Tuning a nanobody against a Fulvivirga LysM protein

The surface this nanobody covers is mostly strand, an isoleucine-rich patch with a lysine alongside, on a LysM peptidoglycan-binding domain-containing protein from Fulvivirga. All structures and binding effects here are computed, and none has been measured.

Target sequence: MTTQIKSKGIRTIHIVKESESLTTIAREFYGNPSLWKHIYEANIDKIKGPNNIKTGQKLIIPNLPK

Starting nanobody: QVQLQESGGGLVQPGGSLRLSCAASGSTLPMDVMGWYRQDPGKGRELVALINDRGDAYYAGSVKGRFTISRDNAKNTVYLEMSSLKPEDTAVYYCNADVIDLSGDLYEFWGQGTQVTVSS

Folding the sequences together gives this model.
Amino acid sequence: MTTQIKSKGIRTIHIVKESESLTTIAREFYGNPSLWKHIYEANIDKIKGPNNIKTGQKLIIPNLPK
Amino acid sequence: QVQLQESGGGLVQPGGSLRLSCAASGSTLPMDVMGWYRQDPGKGRELVALINDRGDAYYAGSVKGRFTISRDNAKNTVYLEMSSLKPEDTAVYYCNADVIDLSGDLYEFWGQGTQVTVSS
């Protein structure tokens, strides 16, 4: 597996899939659904509330703070 | 500075096919997400299709089953193969790309647009 070395503040851009929520996305990327707020806060200018993500939406997935 | 150059637009009859291409130049990094939007005059841009660097694709419902997005990572190029074209597909099609640089900053780029016209 090749890891792309290009982000310190942003890990990747995720295209929201059908039936995903911020918690399922946090589980996918961080292994912990409780970390969903990090994704929410990185996308606050695009998401009006934590339950307002749409299929096809591009979301910033931040790296977690140490 | 990254520049996106679209090609492949034109006039086609209903039921016809076109292949759009968009090459990204001016970056040593691969694009993270590439895609296509389209716009009628006086309206906002509508998402058509997106593809990430892993090959995961999203399609708007209005084009699903008729359009195929693909990319060539070595050329930093995204393609939209359009088939079964309908008059409502008439629009200016814009290429879009996101890149995360080595510092972790996100940049978004847009092409100039290419006209697709579906008319008898």

Numbering runs sequentially along each chain, not by an antibody scheme, and mutations are always in the nanobody. At the outset, its V33, L50 and Y58 gather around target I15, its I100 and L106 lie against target I13, and its N96, D98 and E108 meet target K58.

The first variant combines D56→E in CDR2 with G104→E in CDR3. D56 only grazes target I15, and G104 sits loosely beside target S7 to I10. The pair is predicted to improve binding and becomes the current lead. E56 stays peripheral, but E104 makes backbone hydrogen bonds with target G9 and I10 and a hydrogen bond to target N63. Nanobody L106 gains a backbone bond to target K6, although I100 leaves target I13. Replacing a flexible glycine may help CDR3 settle along the target chain.

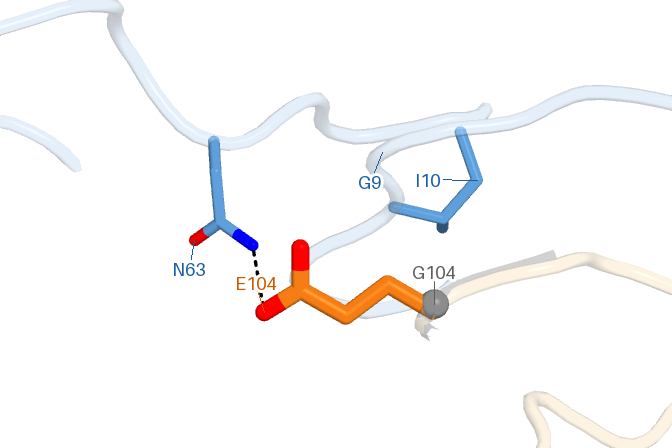
G104→E near target G9, I10 and N63, with the old binder laid onto the new pose; old side chains are gray, new ones orange and target residues blue. Here and below, any dashes link polar atoms that lie close in one sampled model; the text follows the consensus of the predictions, so the two can differ.

Next come L50→Q in CDR2 and N96→D in CDR3. L50 packs against target I15 and K58, and N96 hydrogen-bonds to that lysine. Grafting these onto the current lead loosens its modelled grip. Q50 keeps target I15 and reaches the backbone of target G56, while D96 forms a salt bridge with K58. However, the packing of position 50 on the lysine goes, as does the bond from E104 to target G9. The new polar contacts may not repay the cost of shedding their water.

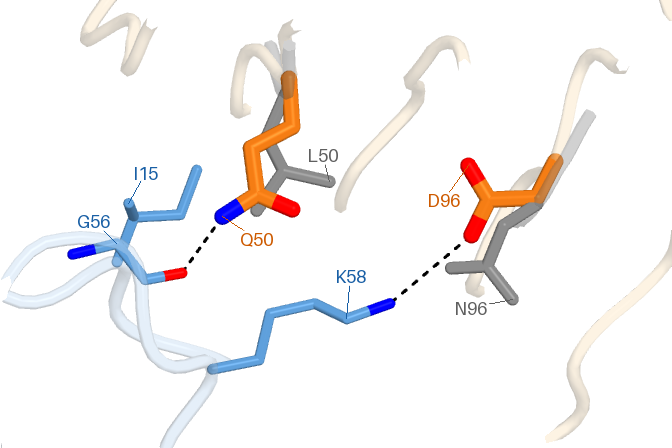
L50→Q and N96→D with target I15, G56 and K58.

T28→S and D32→N in CDR1, with V99→L in CDR3, change residues that have no steady target contact. The predicted outcome is a gain of affinity, and this becomes the current lead. N32 hydrogen-bonds to target T12 and packs on I13, and neighbouring V33 picks up target K58. S28 and L99 remain out of contact. A neutral amide plausibly suits this hydrophobic edge better than a carboxylate, though the variant does not isolate it.

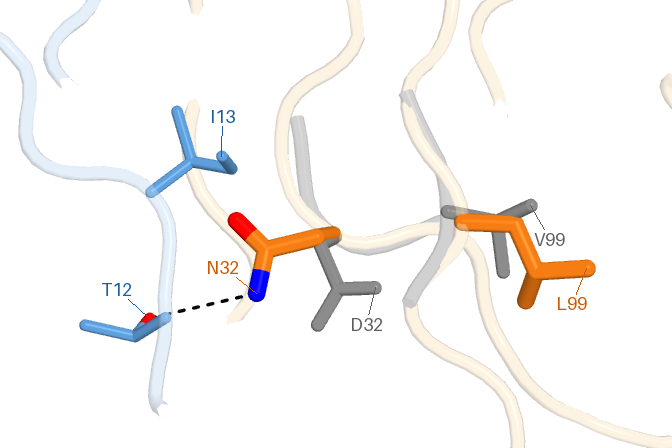
D32→N and V99→L, with target T12 and I13.

N52→Y and D98→Y replace a CDR2 residue that brushes target I15 and a CDR3 residue salt-bridged to target K58. In silico, the pair should lower affinity sharply. No reliable pose emerges, so I can only suspect the lost charge pairing or the added bulk.

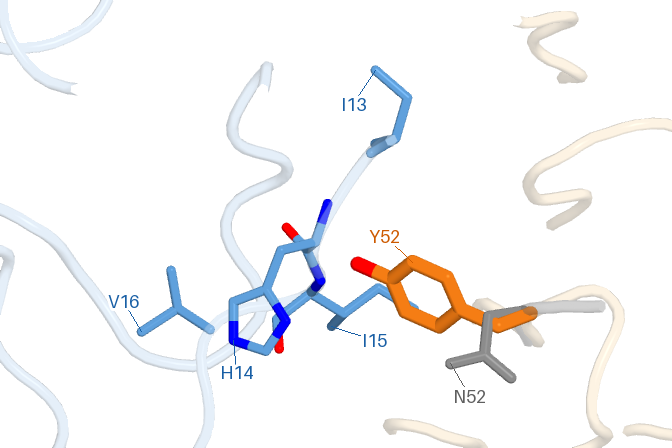
N52→Y beside target I13 to V16, with the variant laid onto the earlier design's pose.

Another variant carries L50→I, D98→H and I100→F. L50 rests on target I15 and K58, D98 pairs with that lysine, and I100 packs on target I10 and T12. Predicted binding is badly impaired, and the model cannot place the nanobody with confidence. The aspartate is again missing, but either hydrophobic substitution could also contribute.

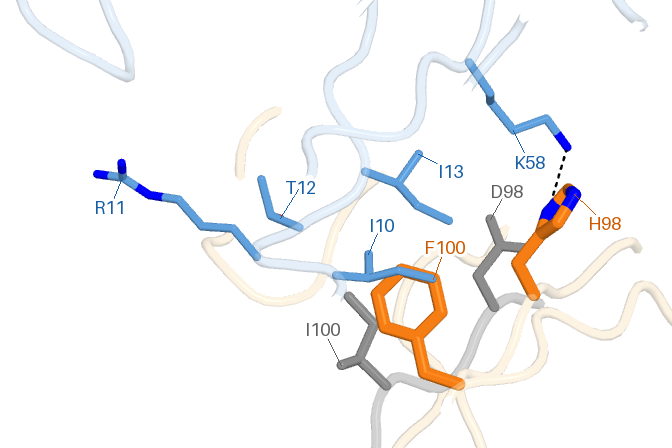
I100→F and D98→H with target I10 to I13 and K58.

In CDR2, I51→L alters a residue at the fringe of target I15, and Y58→W one that covers target I15, T55 and G56. Adding them to the current lead loosens its computed grip. Both new residues keep the same partners, so the contacts do not explain the loss.

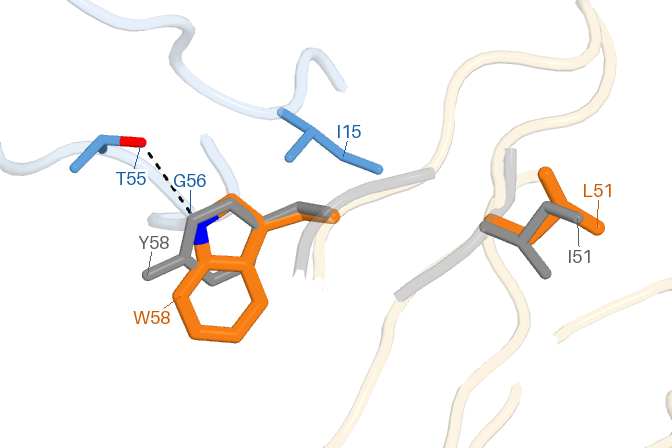
Y58→W and I51→L with target I15, T55 and G56.

D98→Y, D105→E and L106→R all lie in CDR3. D98 holds target K58, D105 skims target S7 and K8, and L106 bonds to the backbone of target S7 while packing on I13 and I60. The prediction is a large loss of affinity. The pose shifts: R106 keeps target I60 but reaches for the backbone of A42 and a salt bridge with D45. Y98 packs on target I13 and K58, E105 has no steady partner, and N32 loses target T12. The new contacts apparently cannot replace the original salt bridge and leucine fit.

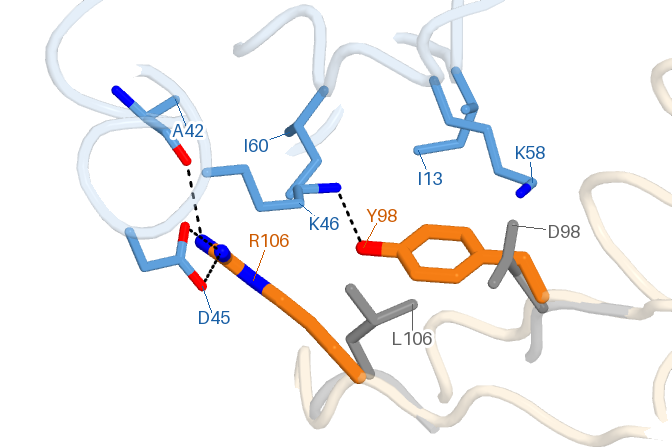
L106→R and D98→Y with target I13, A42, D45, K58 and I60, the old binder laid onto the new pose.

Also in CDR3, N96→V, I100→F and Y107→S replace residues that contact target K58, target I10 and T12, and target Q4, respectively. In silico, affinity should fall steeply, and no trustworthy pose is found. Valine cannot accept the lysine's hydrogen bond, phenylalanine may crowd its site and serine offers less surface, but their effects cannot be separated.

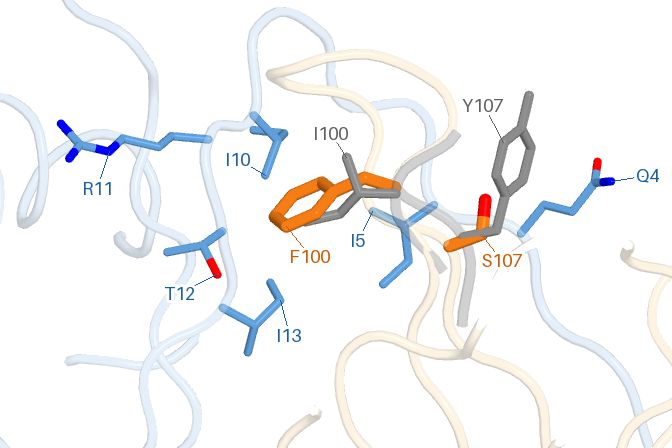
I100→F and Y107→S near target Q4, I5 and I10 to I13, with the variant laid onto the earlier design's pose.

Y58→L and D98→T replace the ring over target I15, T55 and G56 and the acid paired with target K58. They are expected to impair binding severely. L58 keeps those partners, and T98 packs on target I13 and hydrogen-bonds to K58, while N32 loses its contacts. A neutral hydrogen bond is probably a poor substitute for the salt bridge, though the missing ring may matter too.

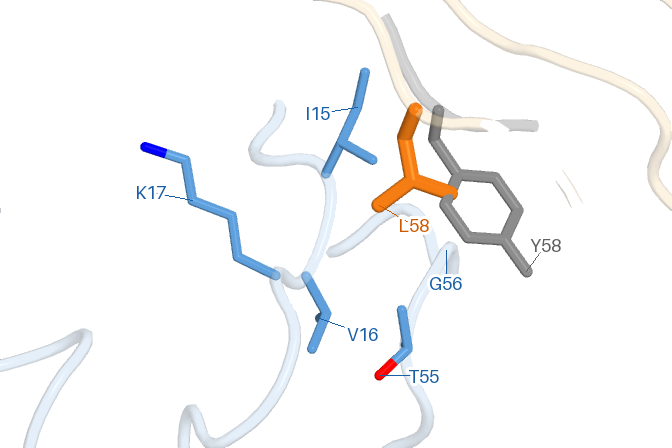
Y58→L with target I15, K17, T55 and G56.

V33→P, Y58→F and I100→L span all three CDRs. V33 packs on target I13, I15 and K58, Y58 on target I15, T55 and G56, and I100 on target I10 and T12. Together the mutations greatly loosen the modelled grip. P33 keeps its partners, but F58 trades target T55 and G56 for K17. Both L100 and N32 lose target T12, which suggests a poorer fit along that strand.

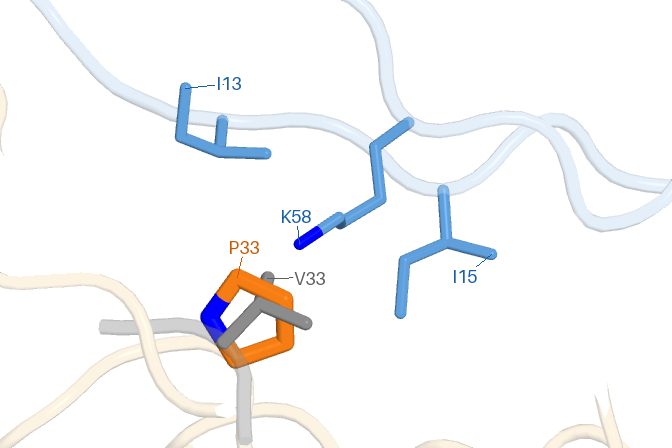
V33→P with target I13, I15 and K58.

I100→L also appears with N52→T. The isoleucine covers target I10 and T12, and the asparagine scarcely reaches target I15. The predicted result is a large drop in affinity. T52 now packs on target I15, but V33 loses that residue and K58, and L100 and N32 again let go of target T12. That recurring loss points toward the leucine, whose branch sits one carbon farther from the backbone.

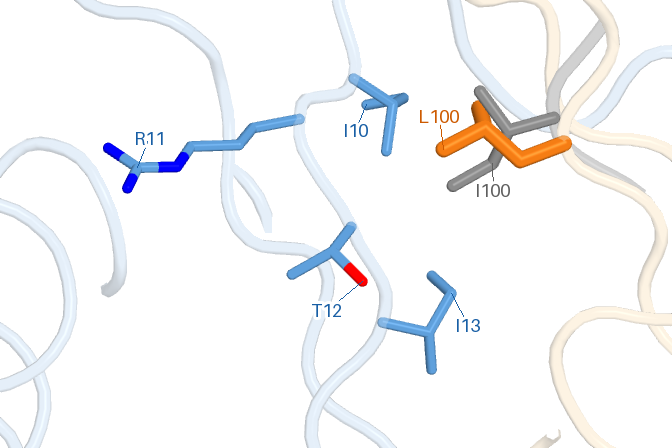
I100→L with target I10 to I13.

Y58→H and L106→V change the tyrosine over target I15, T55 and G56 and the leucine that meets target S7, I13 and I60. By calculation, they should lower affinity. H58 retains its partners, whereas V106 touches only target I10. Backbone bonds to target S7, G9 and M1 disappear, the last from nanobody W110. Valine may be too short to seat this stretch of CDR3.

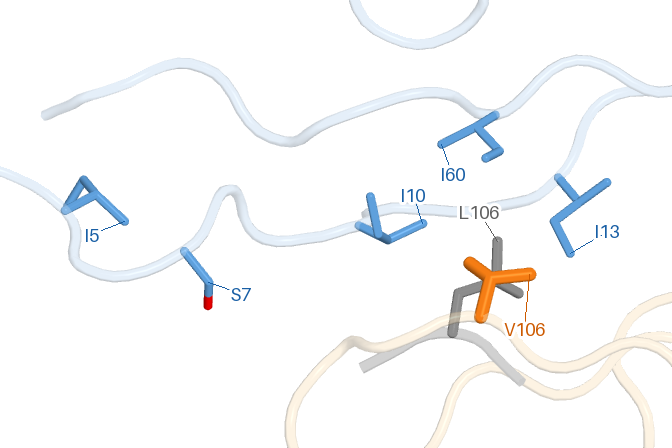
L106→V with target I5, S7, I10, I13 and I60.

V33→P is then paired with I100→V, at positions packed on target I13, I15 and K58 and on target I10 and T12, respectively. Predicted binding hardly moves, and the current lead stays. P33 preserves its contacts. V100 keeps only target I10, but N32 retains its bond to T12. Proline thus looks tolerable here, and valine, branched close to the backbone like isoleucine, may disturb the loop less than leucine does.

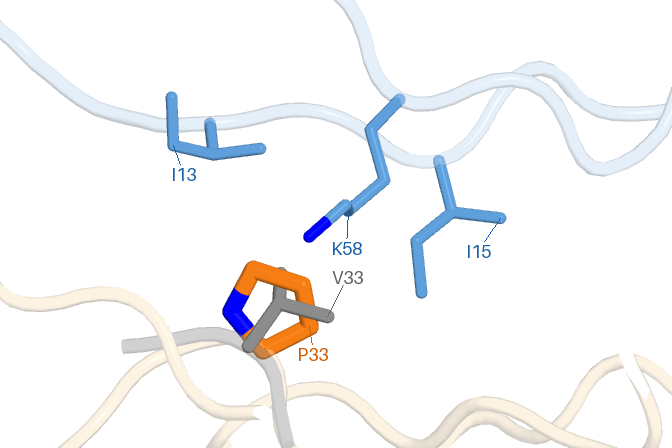
V33→P beside target I13, I15 and K58.

Y58→F and L106→I are conservative changes to the ring on target I15, T55 and G56 and the leucine on target S7, I13 and I60. Grafted onto the current lead, they weaken its computed hold. F58 keeps its partners this time, and I106 packs on target I10, I13 and I60, but the backbone bonds to target S7 and G9 go. Valine lost these too, so branching near the backbone may hinder the pairing even when packing survives.

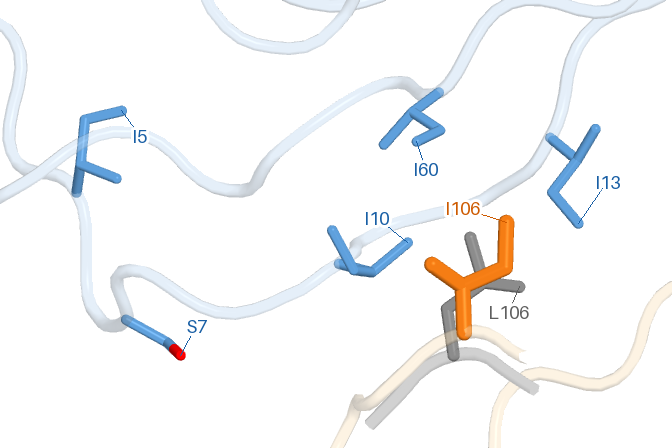
L106→I with target I5, S7, I10, I13 and I60.

N32→L, L50→Y and Y58→W enlarge the residues that meet target T12 and I13, target I15 and K58, and target I15, T55 and G56, respectively. The predicted outcome is a large loss of affinity. All keep their neighbours, but L32 cannot make the hydrogen bond to target T12, and V33 loses target I15. The larger rings may crowd that shared isoleucine.

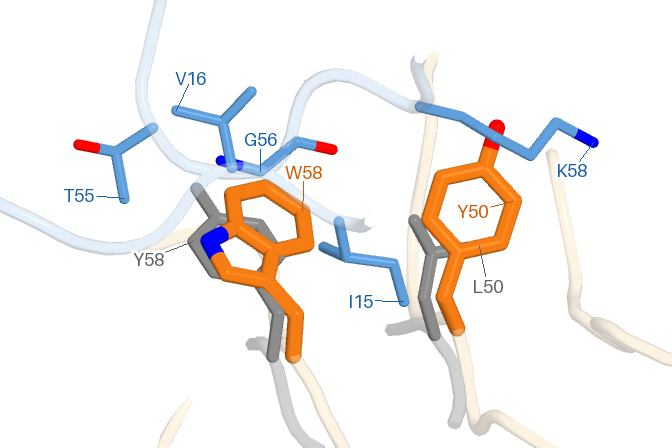
Y58→W and L50→Y with target I15, T55, G56 and K58.

D53→N and E104→N each remove a negative charge. D53, in CDR2, has no steady contact, while E104 bonds to the backbone of target G9 and I10 and to N63. In silico, the pair should raise affinity, and it becomes the current lead. N53 stays out of contact. N104 keeps the backbone bonds without target N63, so that contact seems dispensable. D98, D105 and Y107 gain packing on target I13, I5 and T3, respectively, while W110 loses its bond to target M1. Neither mutation can be credited alone.

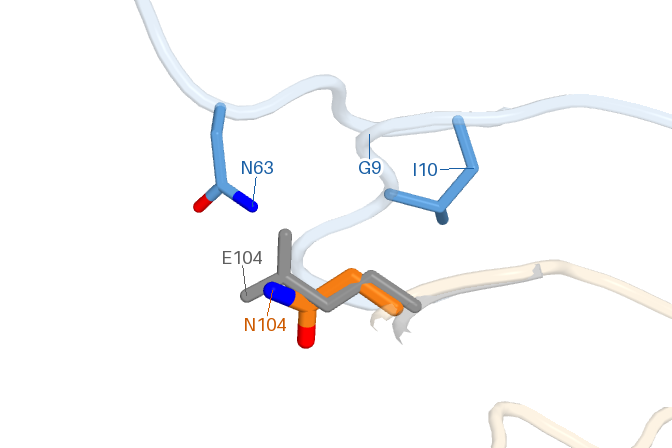
E104→N with target G9, I10 and N63.

This last variant is the best overall, with a confident modelled interface and far better predicted binding than the start. It carries T28→S, D32→N, D53→N, D56→E, V99→L and G104→N.

Final nanobody: QVQLQESGGGLVQPGGSLRLSCAASGSSLPMNVMGWYRQDPGKGRELVALINNRGEAYYAGSVKGRFTISRDNAKNTVYLEMSSLKPEDTAVYYCNADLIDLSNDLYEFWGQGTQVTVSS

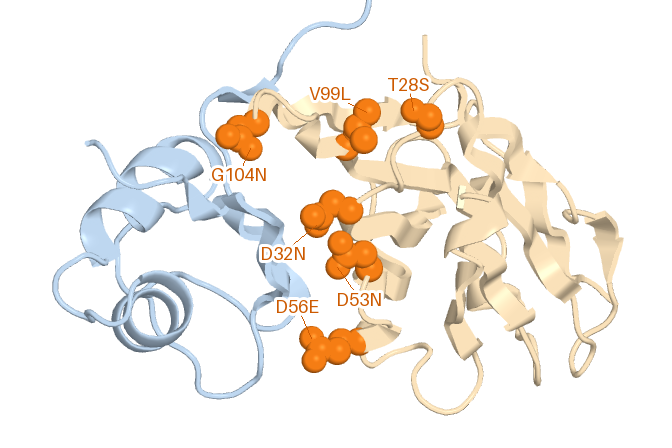
The final complex, with the target pale blue, the nanobody pale orange and side chains that differ from the start as orange spheres.

Around target K58, the predictions favor aspartate at nanobody position 98, supported by N96 and E108. Every variant replacing D98 fares far worse, although each carries other mutations. Around target I15 they favor compact V33 and L50 with tyrosine at 58, and at target T12 a neutral hydrogen-bonding residue such as N32.

Along target K6 to I10 they favor backbone pairing, with asparagine or glutamate at nanobody position 104 and leucine at 106, which also covers target I13 and I60. Position 100 suits isoleucine or perhaps valine. The things to avoid appear to be extra aromatic bulk, leucine at 100, and new side-chain contacts bought at the expense of the D98 salt bridge or the CDR3 backbone bonds.